Researcher: The target is the chemotaxis protein CheX from an unclassified Ammoniphilus: MDEKIAPIIEGTLESISTIIPLPVSFQSPTWFKAPVHQKELGVLVSLTGDLHIRFILDGKMDTLCKLGESMFGMQLDNQMLESFAGELGNMIVGNLSTYLAGRGYVIDITPPTVMVGETKLYGFDQAVSIPFEMETIGQLNMVIIIDKD

The starting binder is a nanobody, numbered sequentially along its chain: QVQLVESGGGSVQAGGSLRLSCVASGDTFIMYIAGWFRQAPGKEREGVAALFVGTGATYYADSVKGRFTVSLDNAKNTVYLQMNSLKPEDTALYYCAALRLRLSSGEPPRSKRYWGQGTQVTVSA

Where is the site?

Modeller: It is largely helical, taking in target residues Ser17 to Leu22, Glu69 to Met74, and Met80 to Asn95. Nothing here has been made or measured, so structures and binding effects alike are predictions. Each trial is compared with the parent, the best design so far.

Researcher: The first trial puts tyrosine in place of the binder's Phe52, in CDR2, and arginine in place of Leu99, in CDR3. What do the old residues touch?

Modeller: That is unknown, since the starting design has no reliable pose. The pair comes out behind in the prediction. Its placement is also uncertain, so contacts offer no explanation.

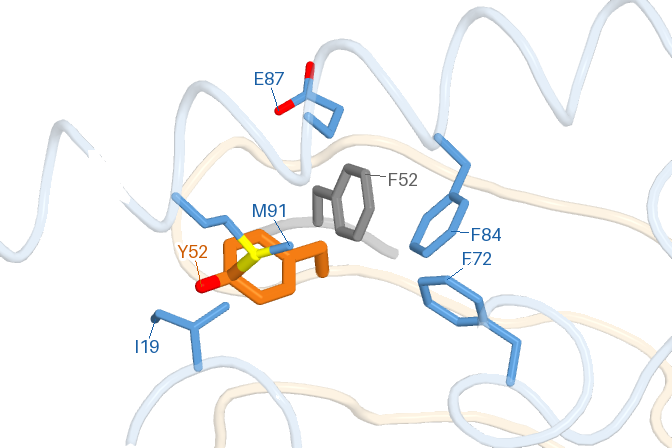
Tyrosine in place of Phe52 near target Phe72, Phe84 and Glu87, with the old side chain gray, the new one orange and target residues blue. Dashes in these pictures mark polar contacts in a single prediction; only those that persist from model to model count as bonds in the text.

Researcher: What about histidine in place of Phe52, with methionine in place of Ser111 in CDR3?

Modeller: Predicted affinity falls. There is still no dependable pose, and the mutations can't be judged separately.

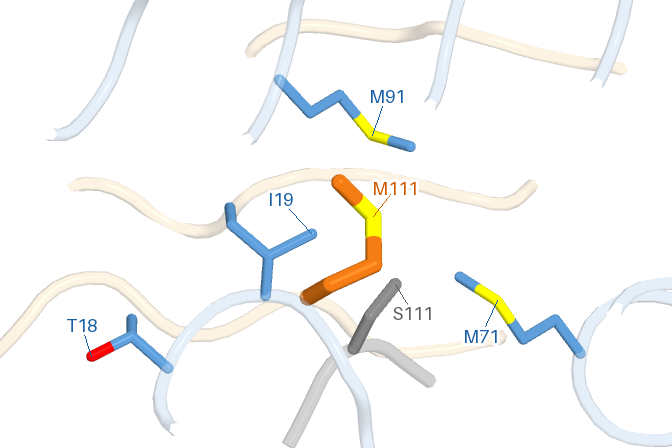
Methionine in place of Ser111 near target Thr18, Ile19 and Met91, with the old binder laid onto the new pose.

Researcher: And tyrosine in place of Phe52 alone?

Modeller: Predicted binding is essentially unchanged, with the pose unresolved. That points to Arg99 as the liability in the first trial, at least alongside Tyr52.

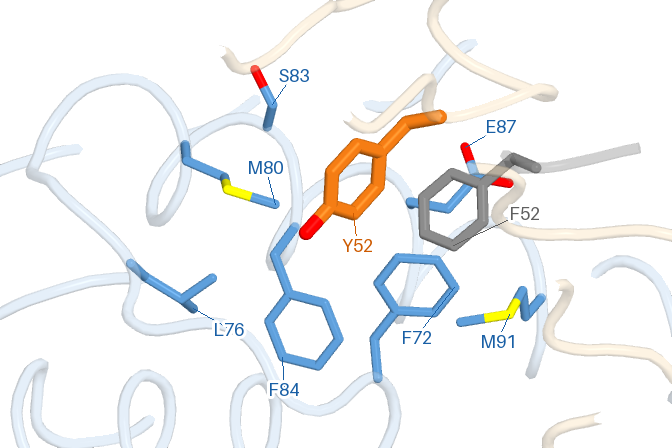
Tyrosine in place of Phe52 near target Met80, Phe84 and Glu87.

Researcher: Suppose histidine in place of Phe52 comes with phenylalanine in place of Tyr59, also in CDR2.

Modeller: That is inferior by the score, again without a trustworthy pose. Both histidine variants fall behind, but neither isolates it.

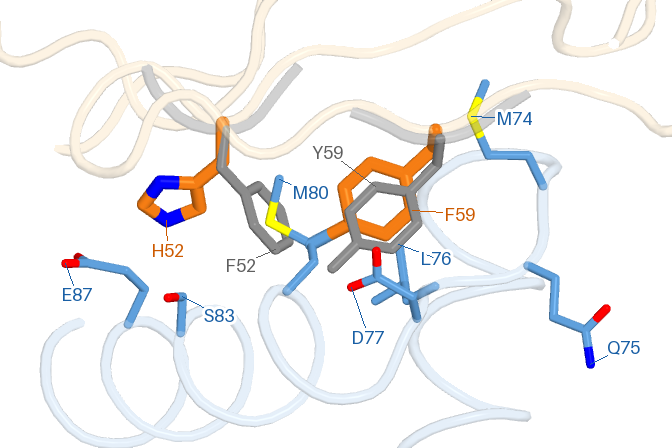
Phenylalanine in place of Tyr59 and histidine in place of Phe52 near target Met74, Met80 and Ser83, with the old binder laid onto the new pose.

Researcher: What of leucine in place of Thr55 in CDR2, with glutamate in place of Pro109 in CDR3?

Modeller: Predicted binding is improved, and this becomes the parent. A credible pose appears: Leu55 rests against the target's Ser83 and Gly86, and its backbone hydrogen-bonds to Glu87. Glu109 only grazes the target's Thr18. Leucine may suit the flat patch a glycine leaves on a helix, but either mutation could be responsible.

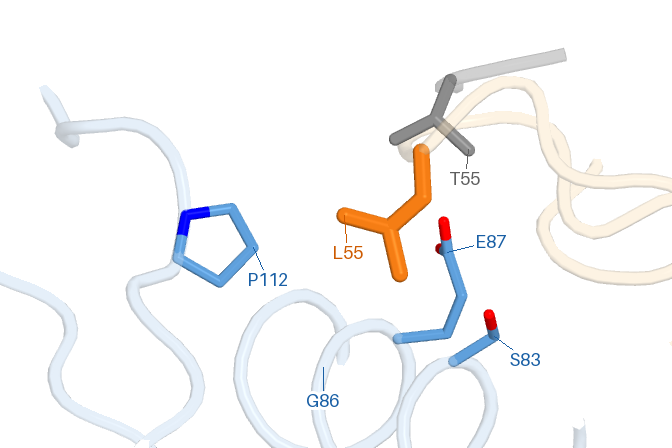
Leucine in place of Thr55 near target Ser83, Gly86 and Glu87, with the old binder laid onto the new pose.

Researcher: Next is valine in place of Ser111. What is the serine doing?

Modeller: It forms a backbone-to-backbone hydrogen bond with the target's Thr18 and lies against Ile19. With valine, predicted affinity rises sharply, and the mutation is carried forward. Both interactions persist, and a nonpolar side chain probably suits Ile19 better than a hydroxyl does. The binder's Tyr32 also moves from Asn90 to Ile19, while its Ile33 leaves Glu87 and its Leu101 leaves Ile19.

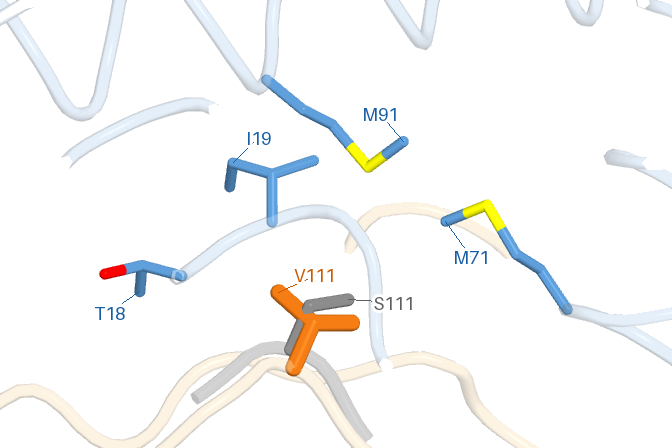
Valine in place of Ser111 near target Thr18, Ile19 and Met91.

Researcher: How does tyrosine in place of Val53, in CDR2, fare?

Modeller: The valine just brushes the target's Glu87. Tyrosine is predicted to be very damaging. It makes no more contact than valine, while binder Tyr32 loses Ile19 and Leu55 loses Gly86. The bulky ring may unsettle the neighbouring loops.

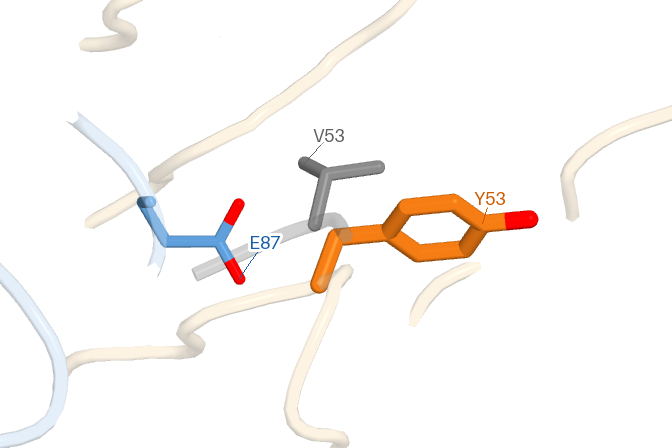
Tyrosine in place of Val53 beside target Glu87.

Researcher: And alanine in place of Tyr59?

Modeller: The tyrosine lies against the target's Gln79, Met80 and Ser83, hydrogen-bonding to Ser83 and the Gln79 backbone. Alanine comes out far behind in the prediction, and the pose becomes unreliable. A methyl group can supply neither the ring's surface nor its hydroxyl, so Tyr59 looks like an anchor.

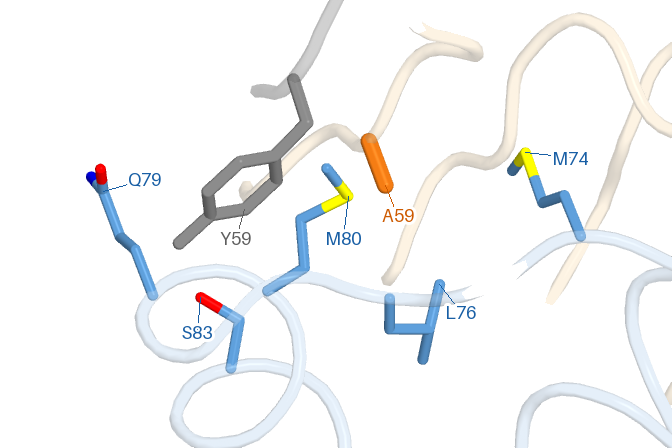
Alanine in place of Tyr59 near target Gln79, Met80 and Ser83.

Researcher: Take lysine in place of Tyr32, in CDR1, with glutamine in place of Gly54, in CDR2.

Modeller: Tyr32 contacts the target's Ile19 and Met91, and the Gly54 backbone hydrogen-bonds to Glu87. Predicted binding is greatly reduced. Lys32 keeps Met91 and hydrogen-bonds to Asn90, but gives up Ile19. Gln54 keeps the backbone bond and reaches Asn90 and Pro112. Binder Val53 gains a backbone bond to Glu87, while Val111 loses its bond to Thr18. The new polar contacts may be poor compensation for a weaker hold around Ile19, though neither mutation is isolated.

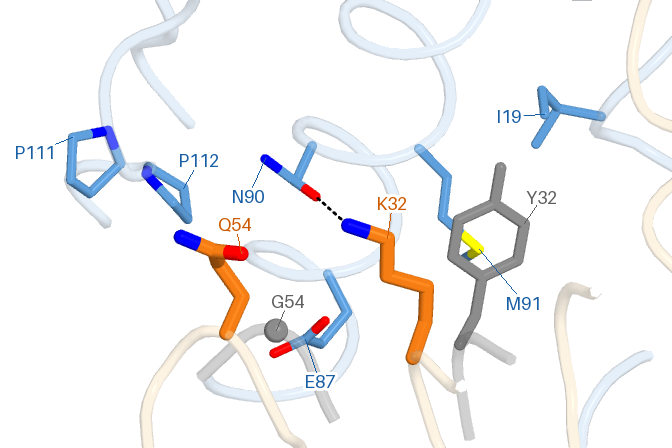
Lysine in place of Tyr32 and glutamine in place of Gly54 near target Ile19, Glu87, Asn90 and Met91.

Researcher: What happens with leucine in place of Phe52?

Modeller: In this parent, the ring nestles among the target's Met80, Ser83, Phe84 and Glu87. Predicted affinity falls steeply. Leucine touches Phe72 and Glu87 but loses the rest. Binder Phe37 lets go of Met74, Leu55 of Ser83, and Tyr59 of its bond to Gln79, despite new Arg113 bonds to the backbone of Ser70 and Met71. This hollow seems to need a broad ring as well as hydrophobicity.

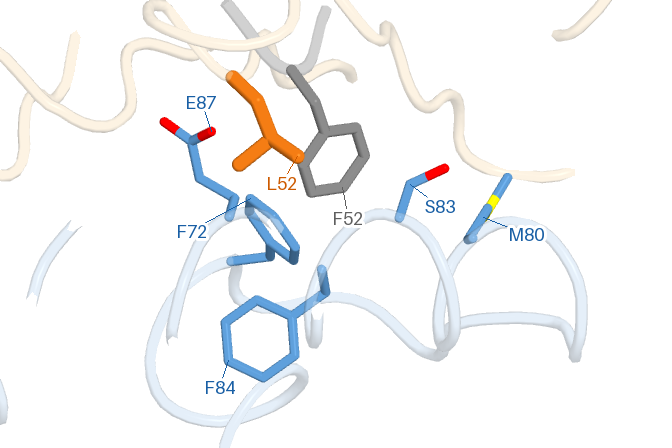
Leucine in place of Phe52 near target Phe72, Met80, Phe84 and Glu87.

Researcher: How about isoleucine in place of Arg100, in CDR3?

Modeller: The arginine has no consistent contact with the target. The mutation is predicted to be advantageous and joins the parent. Isoleucine has no lasting contact either, but binder Leu99 now meets Phe72, Leu101 meets Thr18, and Leu55 lies against Glu87. The effect is presumably indirect, perhaps through a branched side chain shaping CDR3.

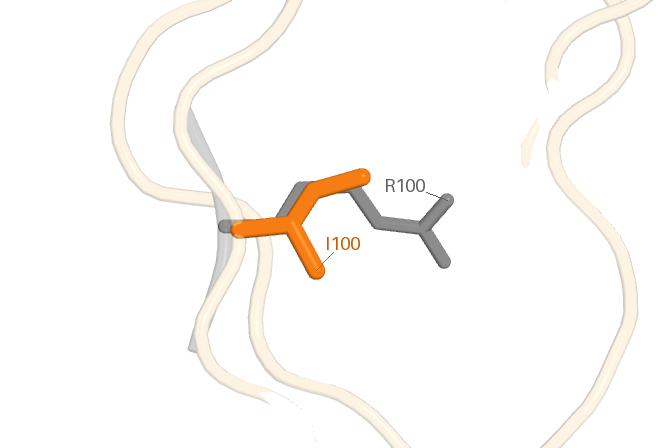
Isoleucine in place of Arg100, with no target residue close enough to be drawn.

Researcher: And lysine in place of Arg110, further along that loop?

Modeller: Arg110 skims the target's Ser17, Thr18 and Leu22. Lysine is predicted to be tolerated, with no clear gain, so the parent stays. It hydrogen-bonds to the backbone of Ser17 and Ile20, but such bonds may only replace ones made with water.

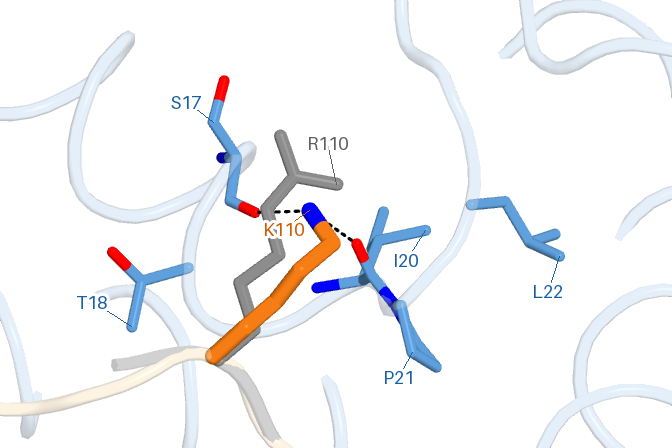
Lysine in place of Arg110 near target Ser17, Thr18, Ile20 and Leu22.

Researcher: What does asparagine in place of Gly54 do?

Modeller: The glycine offers its backbone bond to the target's Glu87. The two designs are about level by the score, and glycine is kept. Asn54 hydrogen-bonds to Glu87 and touches Asn90, but neighbouring Leu55 loses its backbone bond to Glu87. It looks like an even trade.

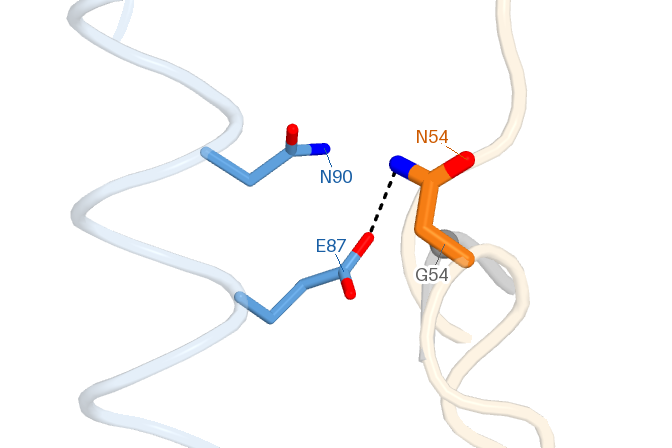
Asparagine in place of Gly54 near target Glu87 and Asn90.

Researcher: Then alanine in place of Gly35, in CDR1?

Modeller: Gly35 makes only glancing contact with the target's Phe72. Predicted binding is reduced. The new methyl presses on Phe72, and binder Ala50 switches from Met74 to Phe72, while framework residue Phe37 loses Phe72. Added contacts from Ile33 and Arg113 don't compensate. Glycine probably leaves room that the target's ring needs.

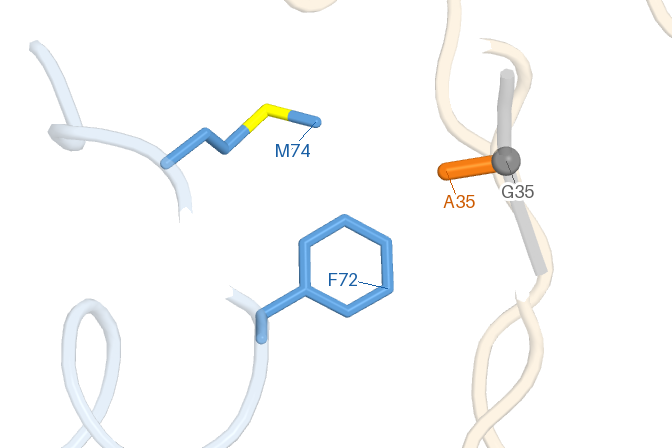
Alanine in place of Gly35 near target Phe72 and Met74.

Researcher: Consider methionine in place of Leu99 with aspartate in place of Arg113, both in CDR3.

Modeller: Leu99 sits against the target's Met71 and Phe72, while Arg113 lies on Phe72 and hydrogen-bonds to its backbone. The pair is far inferior by the score. The pose shifts, Met99 moves to Met91, and Asp113 makes no stable contact. Binder Tyr32, Ile33 and Phe37 lose Ile19, Phe84 and Gly73 respectively, with Tyr32 and Ile33 finding other partners. Releasing Phe72 is a plausible cause, but the blame can't be divided.

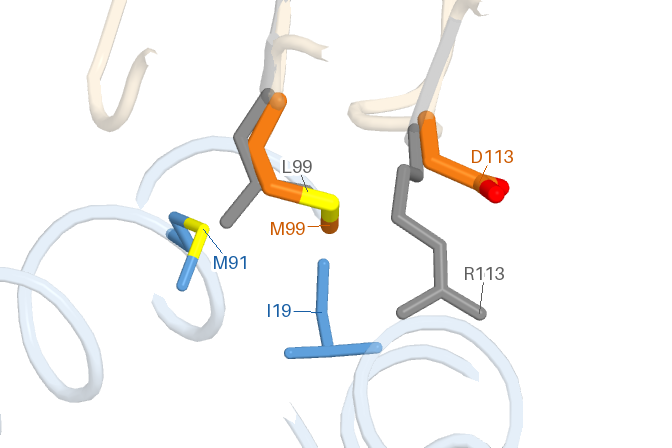
Methionine in place of Leu99 and aspartate in place of Arg113 with target Ile19 and Met91, the old binder laid onto the new pose.

Researcher: And leucine in place of Arg113, with its contact and backbone bond to the target's Phe72?

Modeller: Predicted affinity holds about steady, so arginine remains. Leucine still lies on Phe72 without the hydrogen bond, suggesting that nonpolar contact is enough here and positive charge is dispensable.

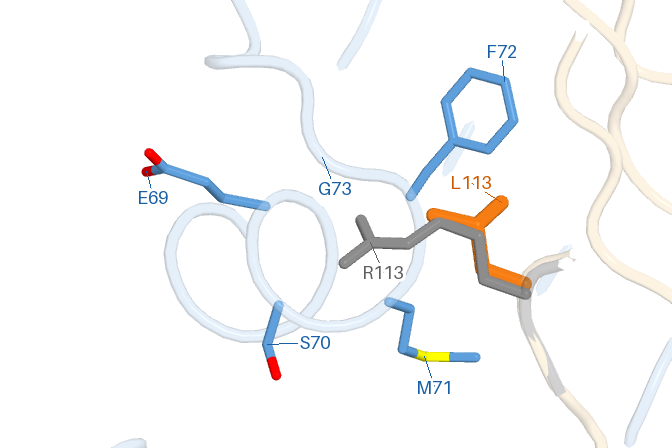
Leucine in place of Arg113 near target Met71, Phe72 and Gly73.

Researcher: Which design is best overall?

Modeller: The one carrying Leu55, Ile100, Glu109 and Val111. It comes out far ahead of the start in the prediction, with a confidently modelled interface. Its sequence is: QVQLVESGGGSVQAGGSLRLSCVASGDTFIMYIAGWFRQAPGKEREGVAALFVGLGATYYADSVKGRFTVSLDNAKNTVYLQMNSLKPEDTALYYCAALILRLSSGEPERVKRYWGQGTQVTVSA

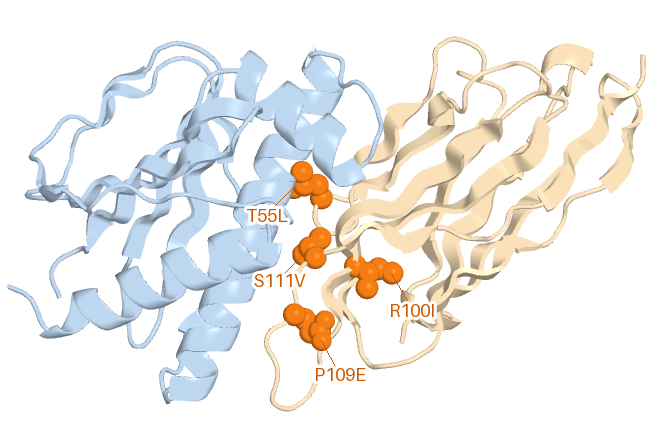
The whole final complex, with the target pale blue, the binder pale orange and side chains that differ from the start as orange spheres.

Researcher: So what does this target want from a binder?

Modeller: The predictions favor hydrophobic cover secured by backbone hydrogen bonds. On the binder, they favor an aromatic ring at 52 against the target's Met80 and Phe84, and tyrosine at 59 beside Met80. Leu55 lies over Gly86, with the backbone at 54 and 55 bonding to Glu87. A compact nonpolar residue at 111 joins Tyr32 on Ile19 and Met91 while bonding to Thr18. Binder Ile33, Phe37, Leu99 and Arg113 surround the target's Phe72, with leucine also acceptable at 113. Isoleucine at 100 seems to help from outside the interface.

They disfavor shrinking the rings at 52 and 59, putting a bulky ring at 53, or adding even a methyl at 35. Variants with new charges at 32, 99 or 113 also fall behind, though each carries another mutation. Extra hydrogen bonds alone bring no clear predicted gain.